The target is HypC, a probable hydrogenase accessory protein from bacteria.

Its sequence: MCLAIPMRVTKVEGDPDDFTTNQIATVDVDGISKEIRLDIVDHWPSIGDYLIIHAGFAIHSLEPKEAERNLELLRELAASTPDELLYKIP

The starting binder, a 123-residue nanobody: EVQLLESGGGEVQPGGSLRLSCAASGFTISSSIVSWYRQAPGKQREWVSTIRPFDRKSYAESVKGRFTISRDNAKNTLYLQMSSLRAEDTAVYYCAKHELYGDRLGMESPIYWGQGTLVTVKP

This is the structural model for those sequences.
């Protein structure tokens, strides 16, 4: 079961085909930019894609439709459970 | 303890092939960033190839199409298949592990090196 909220990519640095370059994405979290390492991500993201992040590292990159589906499922879960039992999702 | 032991180096004719191996212990190759580097006499050590989780592979421009990085997760072993070898490929080849954890200010991760294995491409 995955409860990770996808975070939207606003900037990408580096060349996935050249390990010696930066491997960094910036994501937006509630209006705050965070740098996320792409060293171990499954697929190199584009701006506008979303990342599933663990401990400052992206693990999965998702295209917008896939991320939207994830967000819809999380919203459905929150709607079927009392607010005091779940933290609100974005 | 992290240990890396390269083998498979040797002398080969131009256009020939060699497969290098790197036996790893003290960590799991499949969940790590591991690389091959090489150092020719009198030159700086240079990056050759890297394999990451999810089988993401990358190569220096000078070796693309000729070298293939791979791993055997069951044997915890990294490989470099070299083909169409040229004189400029003569070097000591090193296996390397890039550390992701042990976060420190500055975010530079240590690299663990093997002893190296010599590849000589003869005229």
């Amino acid at each position: 079961m995955c409860l990770a909220i996808p975070m939207r990519v606003t900037k990408v640095e580096g060349d996935p085909d050249d390990f010696t370059t930066n491997q960094i994405a910036t994501v937006d979290v509630d209006g705050i930019s965070k740098e996320i390492r792409l060293d171990i991500v499954d697929h190199w993201p584009s701006i506008g894609d979303y990342l599933i992040i663990h401990a400052g590292f992206a693990i999965h990159s998702l295209e917008p439709k896939e991320a939207e589906r994830n967000l819809e499922l999380l919203r459905e879960l929150a709607a079927s459970t009392p607010d005091e039992l779940l933290y609100k999702i974005p | 303890e992290v240990q890396l032991l390269e083998s498979g180096g040797g002398e080969v004719q131009p256009g020939g092939s060699l497969r290098l191996s790197c036996a790893a212990s003290g960590f799991t190759i499949s969940s790590s960033i591991v690389s091959w580097y090489r150092q020719a006499p009198g030159k700086q050590r240079e990056w050759v190839s890297t394999i990451r989780p999810f089988d993401r592979k990358s190569y220096a421009e000078s070796v693309k199409g000729r070298f293939t990085i791979s791993r055997d997760n069951a044997k915890n072993t990294l490989y470099l298949q070299m083909s169409s070898l040229r004189a400029e490929d003569t070097a000591v080849y090193y296996c390397a592990k890039h550390e992701l954890y042990g976060d420190r200010l500055g975010m530079e991760s240590p690299i663990y090196w093997g002893q190296g294995t010599l590849v000589t491409v003869k005229p």

The site on HypC consists mostly of loops, chiefly the stretches from Pro16 to Gln23 and from Leu38 to Trp44, with Arg37 and Phe57 contributed by strands. It mixes hydrophobic side chains with acidic ones. Numbering is sequential along each chain and follows no antibody scheme.

All structures and outcomes here are computed, and none is confirmed by experiment. Each round mutates the incumbent, the best design so far, and is judged against it.

## Round 1: His98Val

The binder's His98, in CDR3, rests against target Phe19. Is the His98Val variant worth synthesizing for tighter binding?

No, it is predicted to bind worse. The variant has no reliable pose, so its contacts are unknown, but valine may be too short to meet the target's ring.

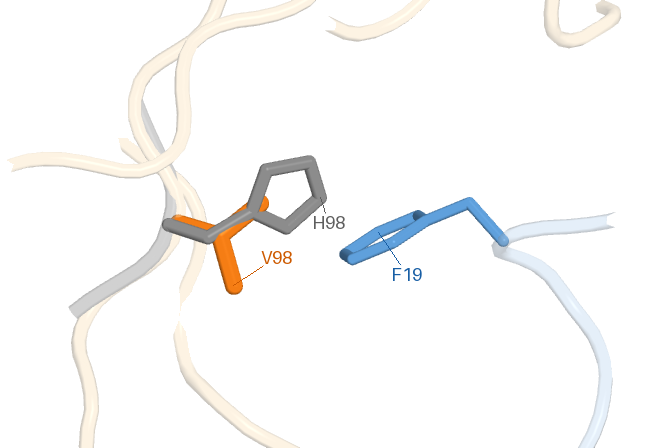
His98Val is shown beside target Phe19, with the old side chain gray, the new one orange and the target blue. Each close-up shows one of several predicted models, with close polar atoms joined by dashes; a bond that most other predictions lack is treated as absent in the text.

## Round 2: Tyr59Asn

Tyr59, in the binder's CDR2, only grazes target Asp17. Is predicted binding enhanced by Tyr59Asn?

Yes, it is enhanced, and the variant becomes the incumbent. Asn59 also just grazes Asp17, but elsewhere the backbones of binder Leu100 and Gly102 gain hydrogen bonds to target Arg37, and binder Arg104 bonds to the backbone of target Phe19. The benefit may be indirect, through how CDR3 settles.

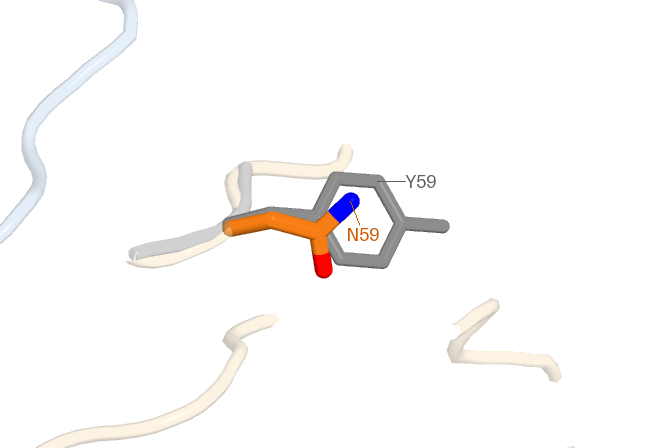
Tyr59Asn is shown with no target residue close enough to draw.

## Round 3: Phe54His

The binder's Phe54, in CDR2, lies against target Val41, Asp42, Ile59 and His60. Does Phe54His lose or gain affinity relative to the incumbent?

It is predicted to lose a great deal, and no dependable pose emerges. Histidine keeps a ring but is smaller and more polar, which probably suits this partly hydrophobic patch poorly.

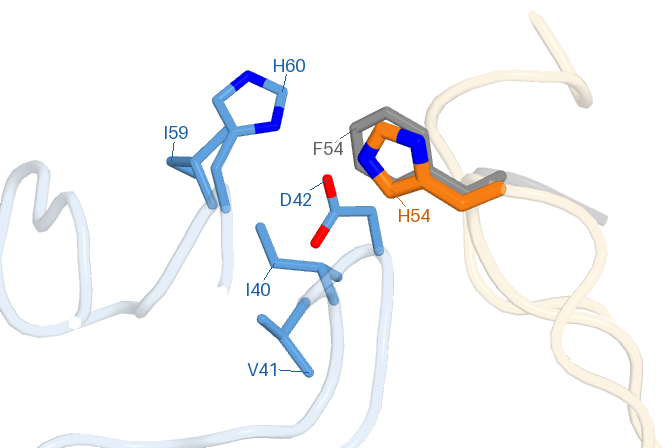
Phe54His is shown with target Ile40, Val41, Asp42, Ile59 and His60.

## Round 4: Ile33Trp

Ile33, in the binder's CDR1, touches target Phe19, Asp39 and Ile40. Is Ile33Trp a gain or a loss for binding?

The prediction is a large loss. The binder can no longer be placed with confidence, perhaps because tryptophan is too bulky for the spot where the two target loops meet.

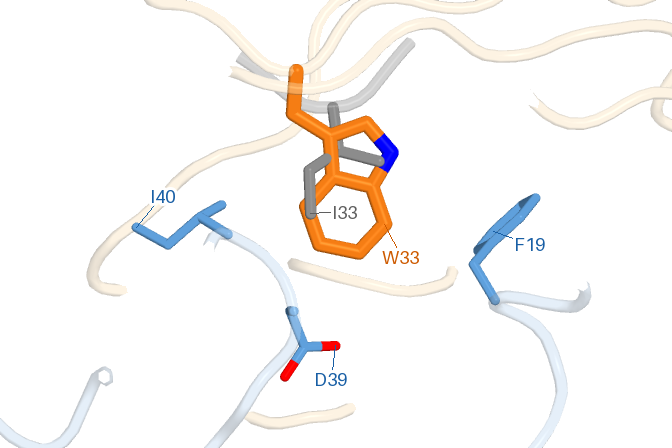
Ile33Trp is shown with target Phe19, Asp39 and Ile40.

## Round 5: Arg104Gly

The binder's Arg104, in CDR3, contacts target Phe19, Gln23, Arg37 and Asp39. It bonds to the Phe19 backbone and forms a salt bridge with Asp39, while sitting near the like charge of Arg37. Which direction does predicted binding move with Arg104Gly?

Downward. Glycine merely brushes target Arg37. Binder Arg52 gains a salt bridge to target Asp39 but loses its hydrogen bonds to Pro16 and Gln23, and binder Ile33 leaves target Phe19. Arg104's contacts apparently outweigh any repulsion.

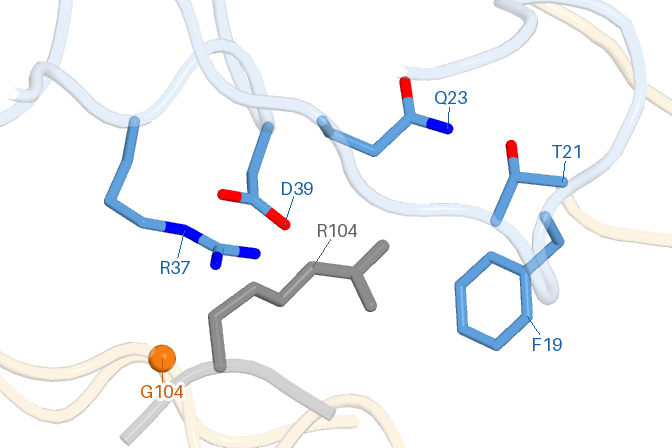
Arg104Gly is shown with target Phe19, Thr21, Gln23, Arg37 and Asp39.

## Round 6: Ile33Leu

Binder Ile33, lying against target Phe19, Asp39 and Ile40, is exchanged for its isomer. If the goal is tighter binding, is Ile33Leu worth making?

No, it is expected to bind worse. Leucine keeps only Phe19. Binder Trp47 and Arg52 lose their packing against target Asp18 and Phe19 respectively, and binder Gly102 loses its bond to target Arg37. Since size and hydrophobicity hardly change, where the side chain branches probably matters.

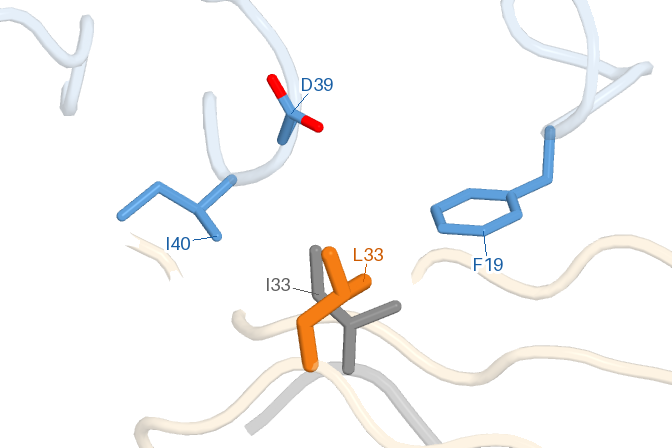
Ile33Leu is shown with target Phe19, Asp39 and Ile40.

## Round 7: Arg56Lys/Gly106Leu

The binder's Arg56, in CDR2, touches target Val41 and Asp42 and bonds to the Val41 backbone. Gly106, in CDR3, has no consistent target contact. Does Arg56Lys/Gly106Leu enhance binding?

No, predicted binding is greatly diminished, with no trustworthy pose. Lysine may fail to reproduce arginine's hydrogen bonding, or leucine may restrict the loop, but the two effects cannot be separated.

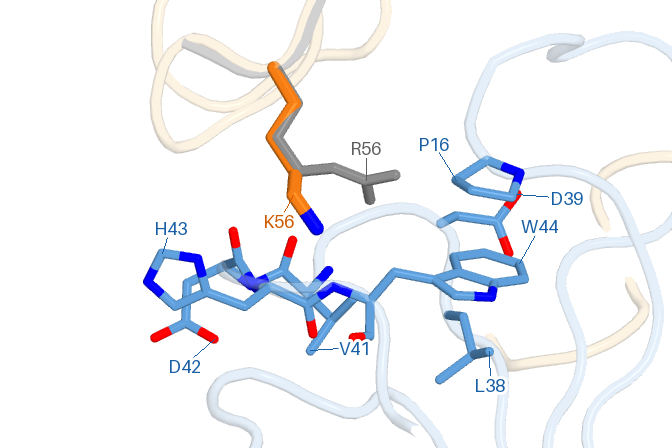
Arg56Lys is shown with the variant laid onto the earlier design's pose, near target Pro16, Leu38, Asp39, Val41, Asp42, His43 and Trp44.

## Round 8: Arg52Gln

Arg52, in the binder's CDR2, rests on target Phe19 and hydrogen-bonds to target Gln23 and the backbones of Pro16 and Asp39. Does Arg52Gln lose or gain affinity?

It gains predicted affinity and becomes the incumbent, with Asn59 retained. Gln52 keeps all those contacts except the Pro16 bond. Binder Arg56 now meets target Pro16 and Trp44 and bonds to the Asp39 backbone, although binder Ile33 loses target Ile40 and binder Trp47 loses target Asp18 and Phe19. The shorter glutamine may leave room for Arg56 to settle.

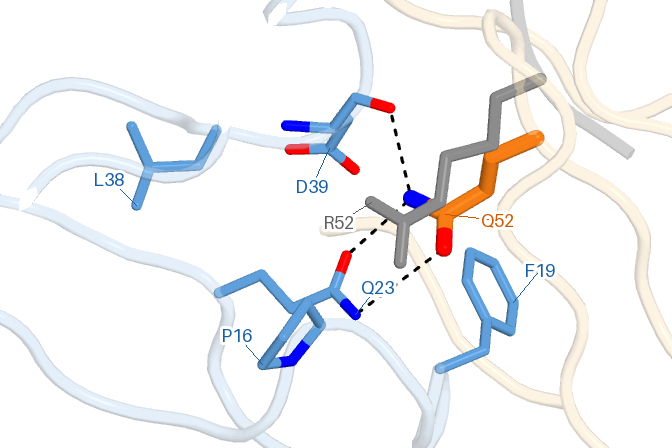
Arg52Gln is shown with target Pro16, Phe19, Gln23, Leu38 and Asp39.

## Round 9: Ser58Arg

The binder's Ser58, in CDR2, bonds to the backbones of target Asp17 and Phe19 and sits against Asp18 and Phe19. Is Ser58Arg a gain or a loss for binding?

A large loss, by the prediction. Arginine touches target Asp17 and forms a salt bridge with Asp18, but serine's backbone bonds vanish. Binder Arg56 gains a bond to target Pro16, while binder Trp47 loses target Thr20. Pairing charges seemingly cannot replace the close fit of a small hydroxyl.

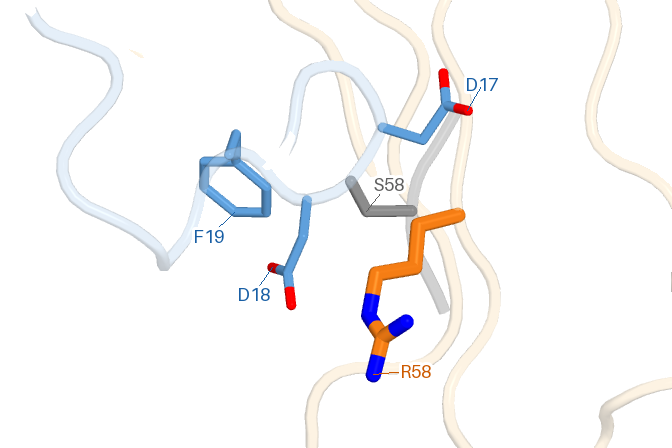
Ser58Arg is shown with target Asp17, Asp18 and Phe19.

## Round 10: Gly106Tyr

In this incumbent, the binder's Gly106 just brushes target Phe19. Which way does predicted binding move with Gly106Tyr?

It stays about flat, and the incumbent stands. Tyrosine makes no consistent target contact. This tolerance of bulk casts suspicion on Arg56Lys in round 7, though both the substitution and the background differ.

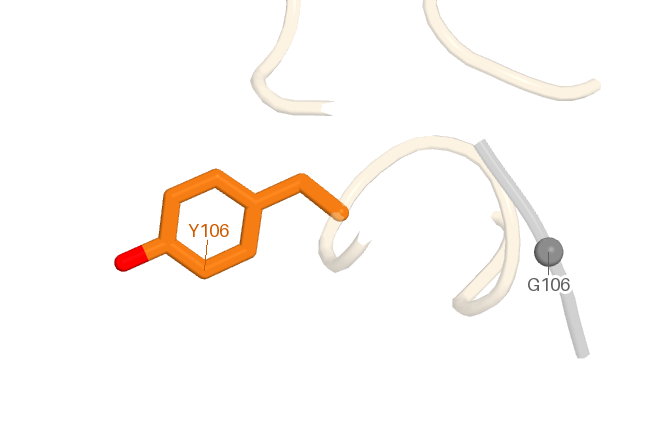
Gly106Tyr is shown with the old binder laid onto the new pose and no target residue close enough to draw.

## Round 11: Tyr101Leu

Tyr101, in the binder's CDR3, has no lasting contact with HypC. Is Tyr101Leu worth synthesizing for tighter binding?

Probably not, as predicted binding looks unchanged, and Tyr101 stays. Leucine finds no regular partner either, so this side chain likely contributes little to the interface.

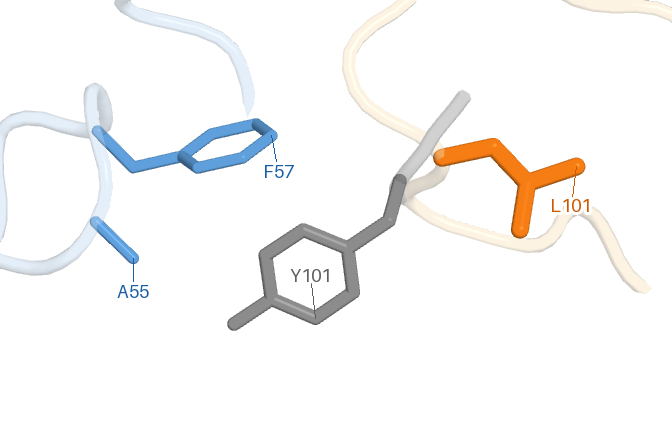
Tyr101Leu is shown with target Ala55 and Phe57.

## Round 12: Gly102Glu/Leu105Pro

In the binder's CDR3, Gly102 grazes target Arg37 and Leu105 leans on target Asp39. Is binding enhanced by Gly102Glu/Leu105Pro?

Yes, predicted binding is enhanced, and both mutations join the incumbent. Glu102 lightly touches target Arg37, Ala55, Gly56 and Phe57, while Pro105 skims target Asn22, Arg37 and Asp39. The backbone of binder Gly106 gains a bond to target Asp39, and binder Ile33 regains target Ile40. Proline may steady the loop and glutamate may complement Arg37's charge, but neither can be credited alone.

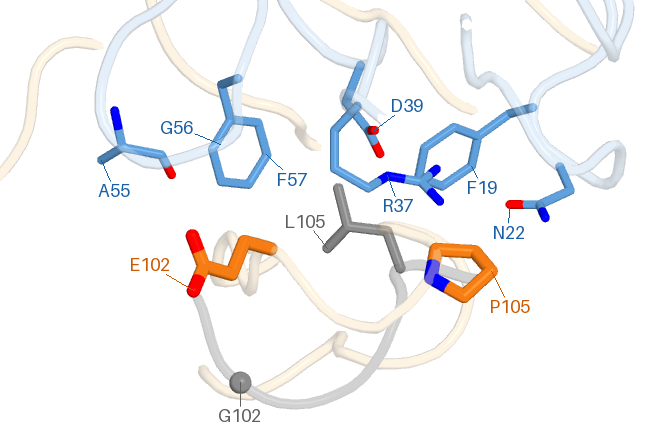
Gly102Glu/Leu105Pro is shown with target Phe19, Asn22, Arg37, Asp39, Ala55, Gly56 and Phe57.

## Round 13: Phe54Lys

Binder Phe54 now rests on target Val41 and Asp42. Does Phe54Lys lose or gain affinity?

It loses predicted affinity. Lysine keeps only Asp42, with no salt bridge, suggesting that a positive charge near this acid does not make up for the lost hydrophobic contact.

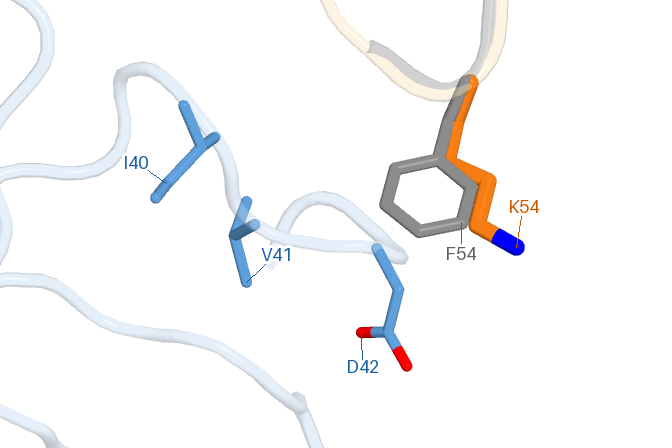
Phe54Lys is shown with target Ile40, Val41 and Asp42.

## Round 14: Phe54Arg

The same binder ring, against target Val41 and Asp42, is replaced by arginine with its flat, charged tip. Is Phe54Arg a gain or a loss for binding?

The prediction points to a loss. Arginine also touches Asp42 and gives up Val41, so a flat group seems insufficient when it is polar.

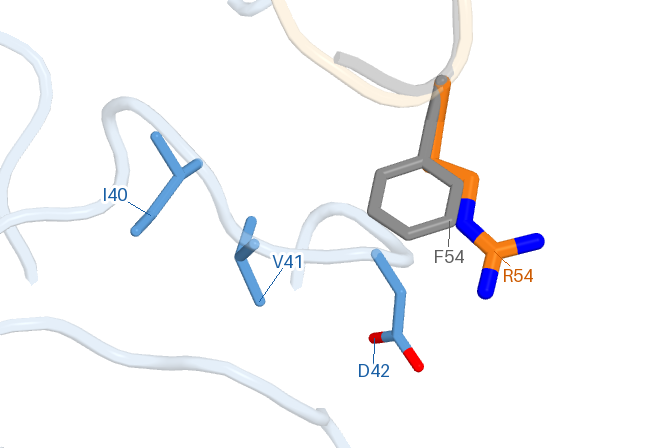
Phe54Arg is shown with target Ile40, Val41 and Asp42.

## Round 15: Met107Leu

Met107, in the binder's CDR3, lies across target Phe19 and Thr20. In which direction does Met107Leu move predicted binding?

Downward. Leucine holds Phe19 but loses Thr20. The backbone of binder Arg104 gains a bond to target Arg37, while binder Gly106 loses its bond to target Asp39. Methionine's longer, flexible chain probably spans this surface better.

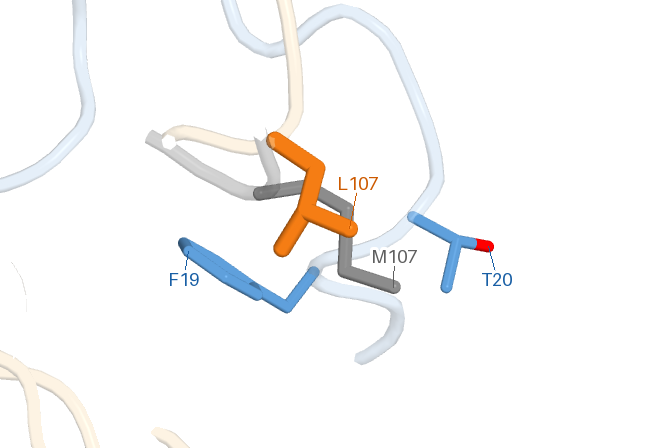
Met107Leu is shown with target Phe19 and Thr20.

## Round 16: Phe54Asn

A small amide replaces binder Phe54, which contacts target Val41 and Asp42. Is Phe54Asn worth making for tighter binding?

No, it is predicted to bind worse. Asparagine touches Asp42 and bonds to its backbone but loses Val41. A new hydrogen bond is apparently worth less here than nonpolar packing.

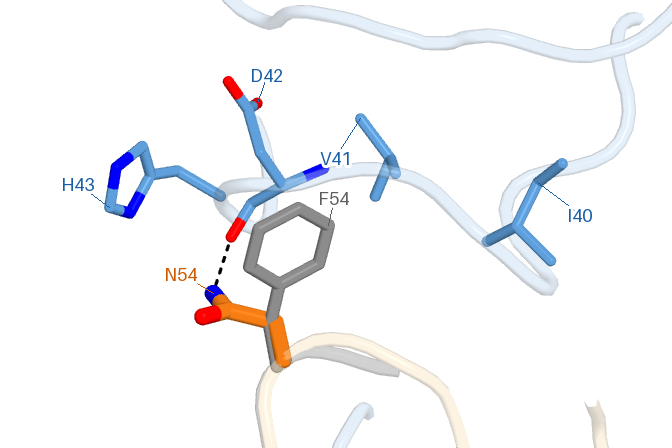
Phe54Asn is shown with target Ile40, Val41, Asp42 and His43.

## Round 17: Ile33Phe

Binder Ile33 sits against target Phe19, Asp39 and Ile40. Does Ile33Phe enhance binding?

No, predicted binding is sharply diminished. The ring keeps Phe19 and Asp39 but misses Ile40, and target Phe19 trades its contact with binder Gln52 for one with binder Trp47. Taken with tryptophan and leucine, this suggests that the position depends on isoleucine's particular shape.

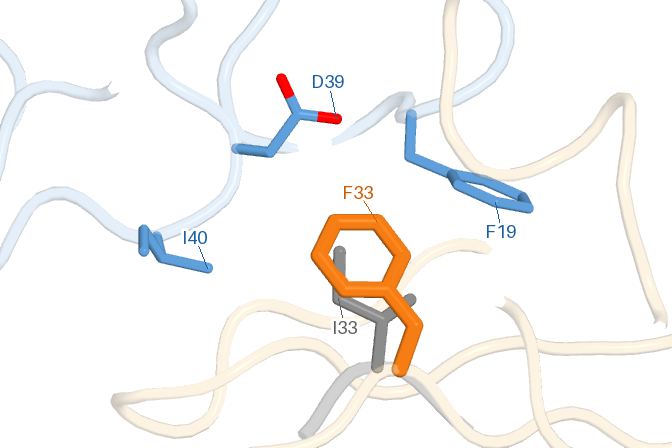
Ile33Phe is shown with target Phe19, Asp39 and Ile40.

## What the predictions favor

The best design is the incumbent from round 12, Arg52Gln/Tyr59Asn/Gly102Glu/Leu105Pro. It is predicted to bind far better than the start, and its interface is modelled with confidence.

Its sequence: EVQLLESGGGEVQPGGSLRLSCAASGFTISSSIVSWYRQAPGKQREWVSTIQPFDRKSNAESVKGRFTISRDNAKNTLYLQMSSLRAEDTAVYYCAKHELYEDRPGMESPIYWGQGTLVTVKP

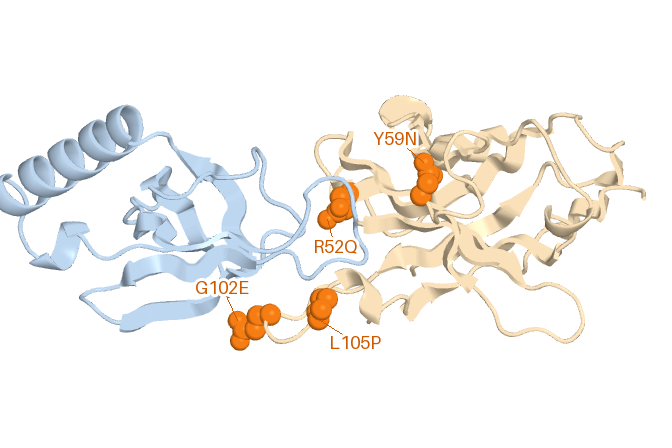
The whole final complex is shown with the target pale blue, the binder pale orange and the side chains that differ from the start as orange spheres.

The predictions favor a binder that surrounds target Phe19 and covers the hydrophobic surface around target Ile40 and Val41. Binder Ile33, Thr50, Gln52, Ser58, His98 and Met107 gather around Phe19, while binder Ile33, Pro53 and Leu100 meet Ile40. Among the side chains tried, the preferences are compact isoleucine at binder position 33, nonpolar phenylalanine at 54, histidine at 98 and flexible methionine at 107.

The favored hydrogen bonds go largely to the target's backbone, from the binder's neutral Gln52, long Arg56 and small Ser58. Asn59 and the Glu102/Pro105 pair are favored despite only light contact, possibly for their effect on loop placement. Arginine beats glycine at binder position 104, although it is not among the final design's main contacts.

The predictions argue against added bulk or altered branching at binder position 33, polar or charged residues at 54, and the Arg56Lys/Gly106Leu pair. Although the site is rich in aspartates, they also disfavor adding positive charge at 54 or 58, where close fit appears to count for more.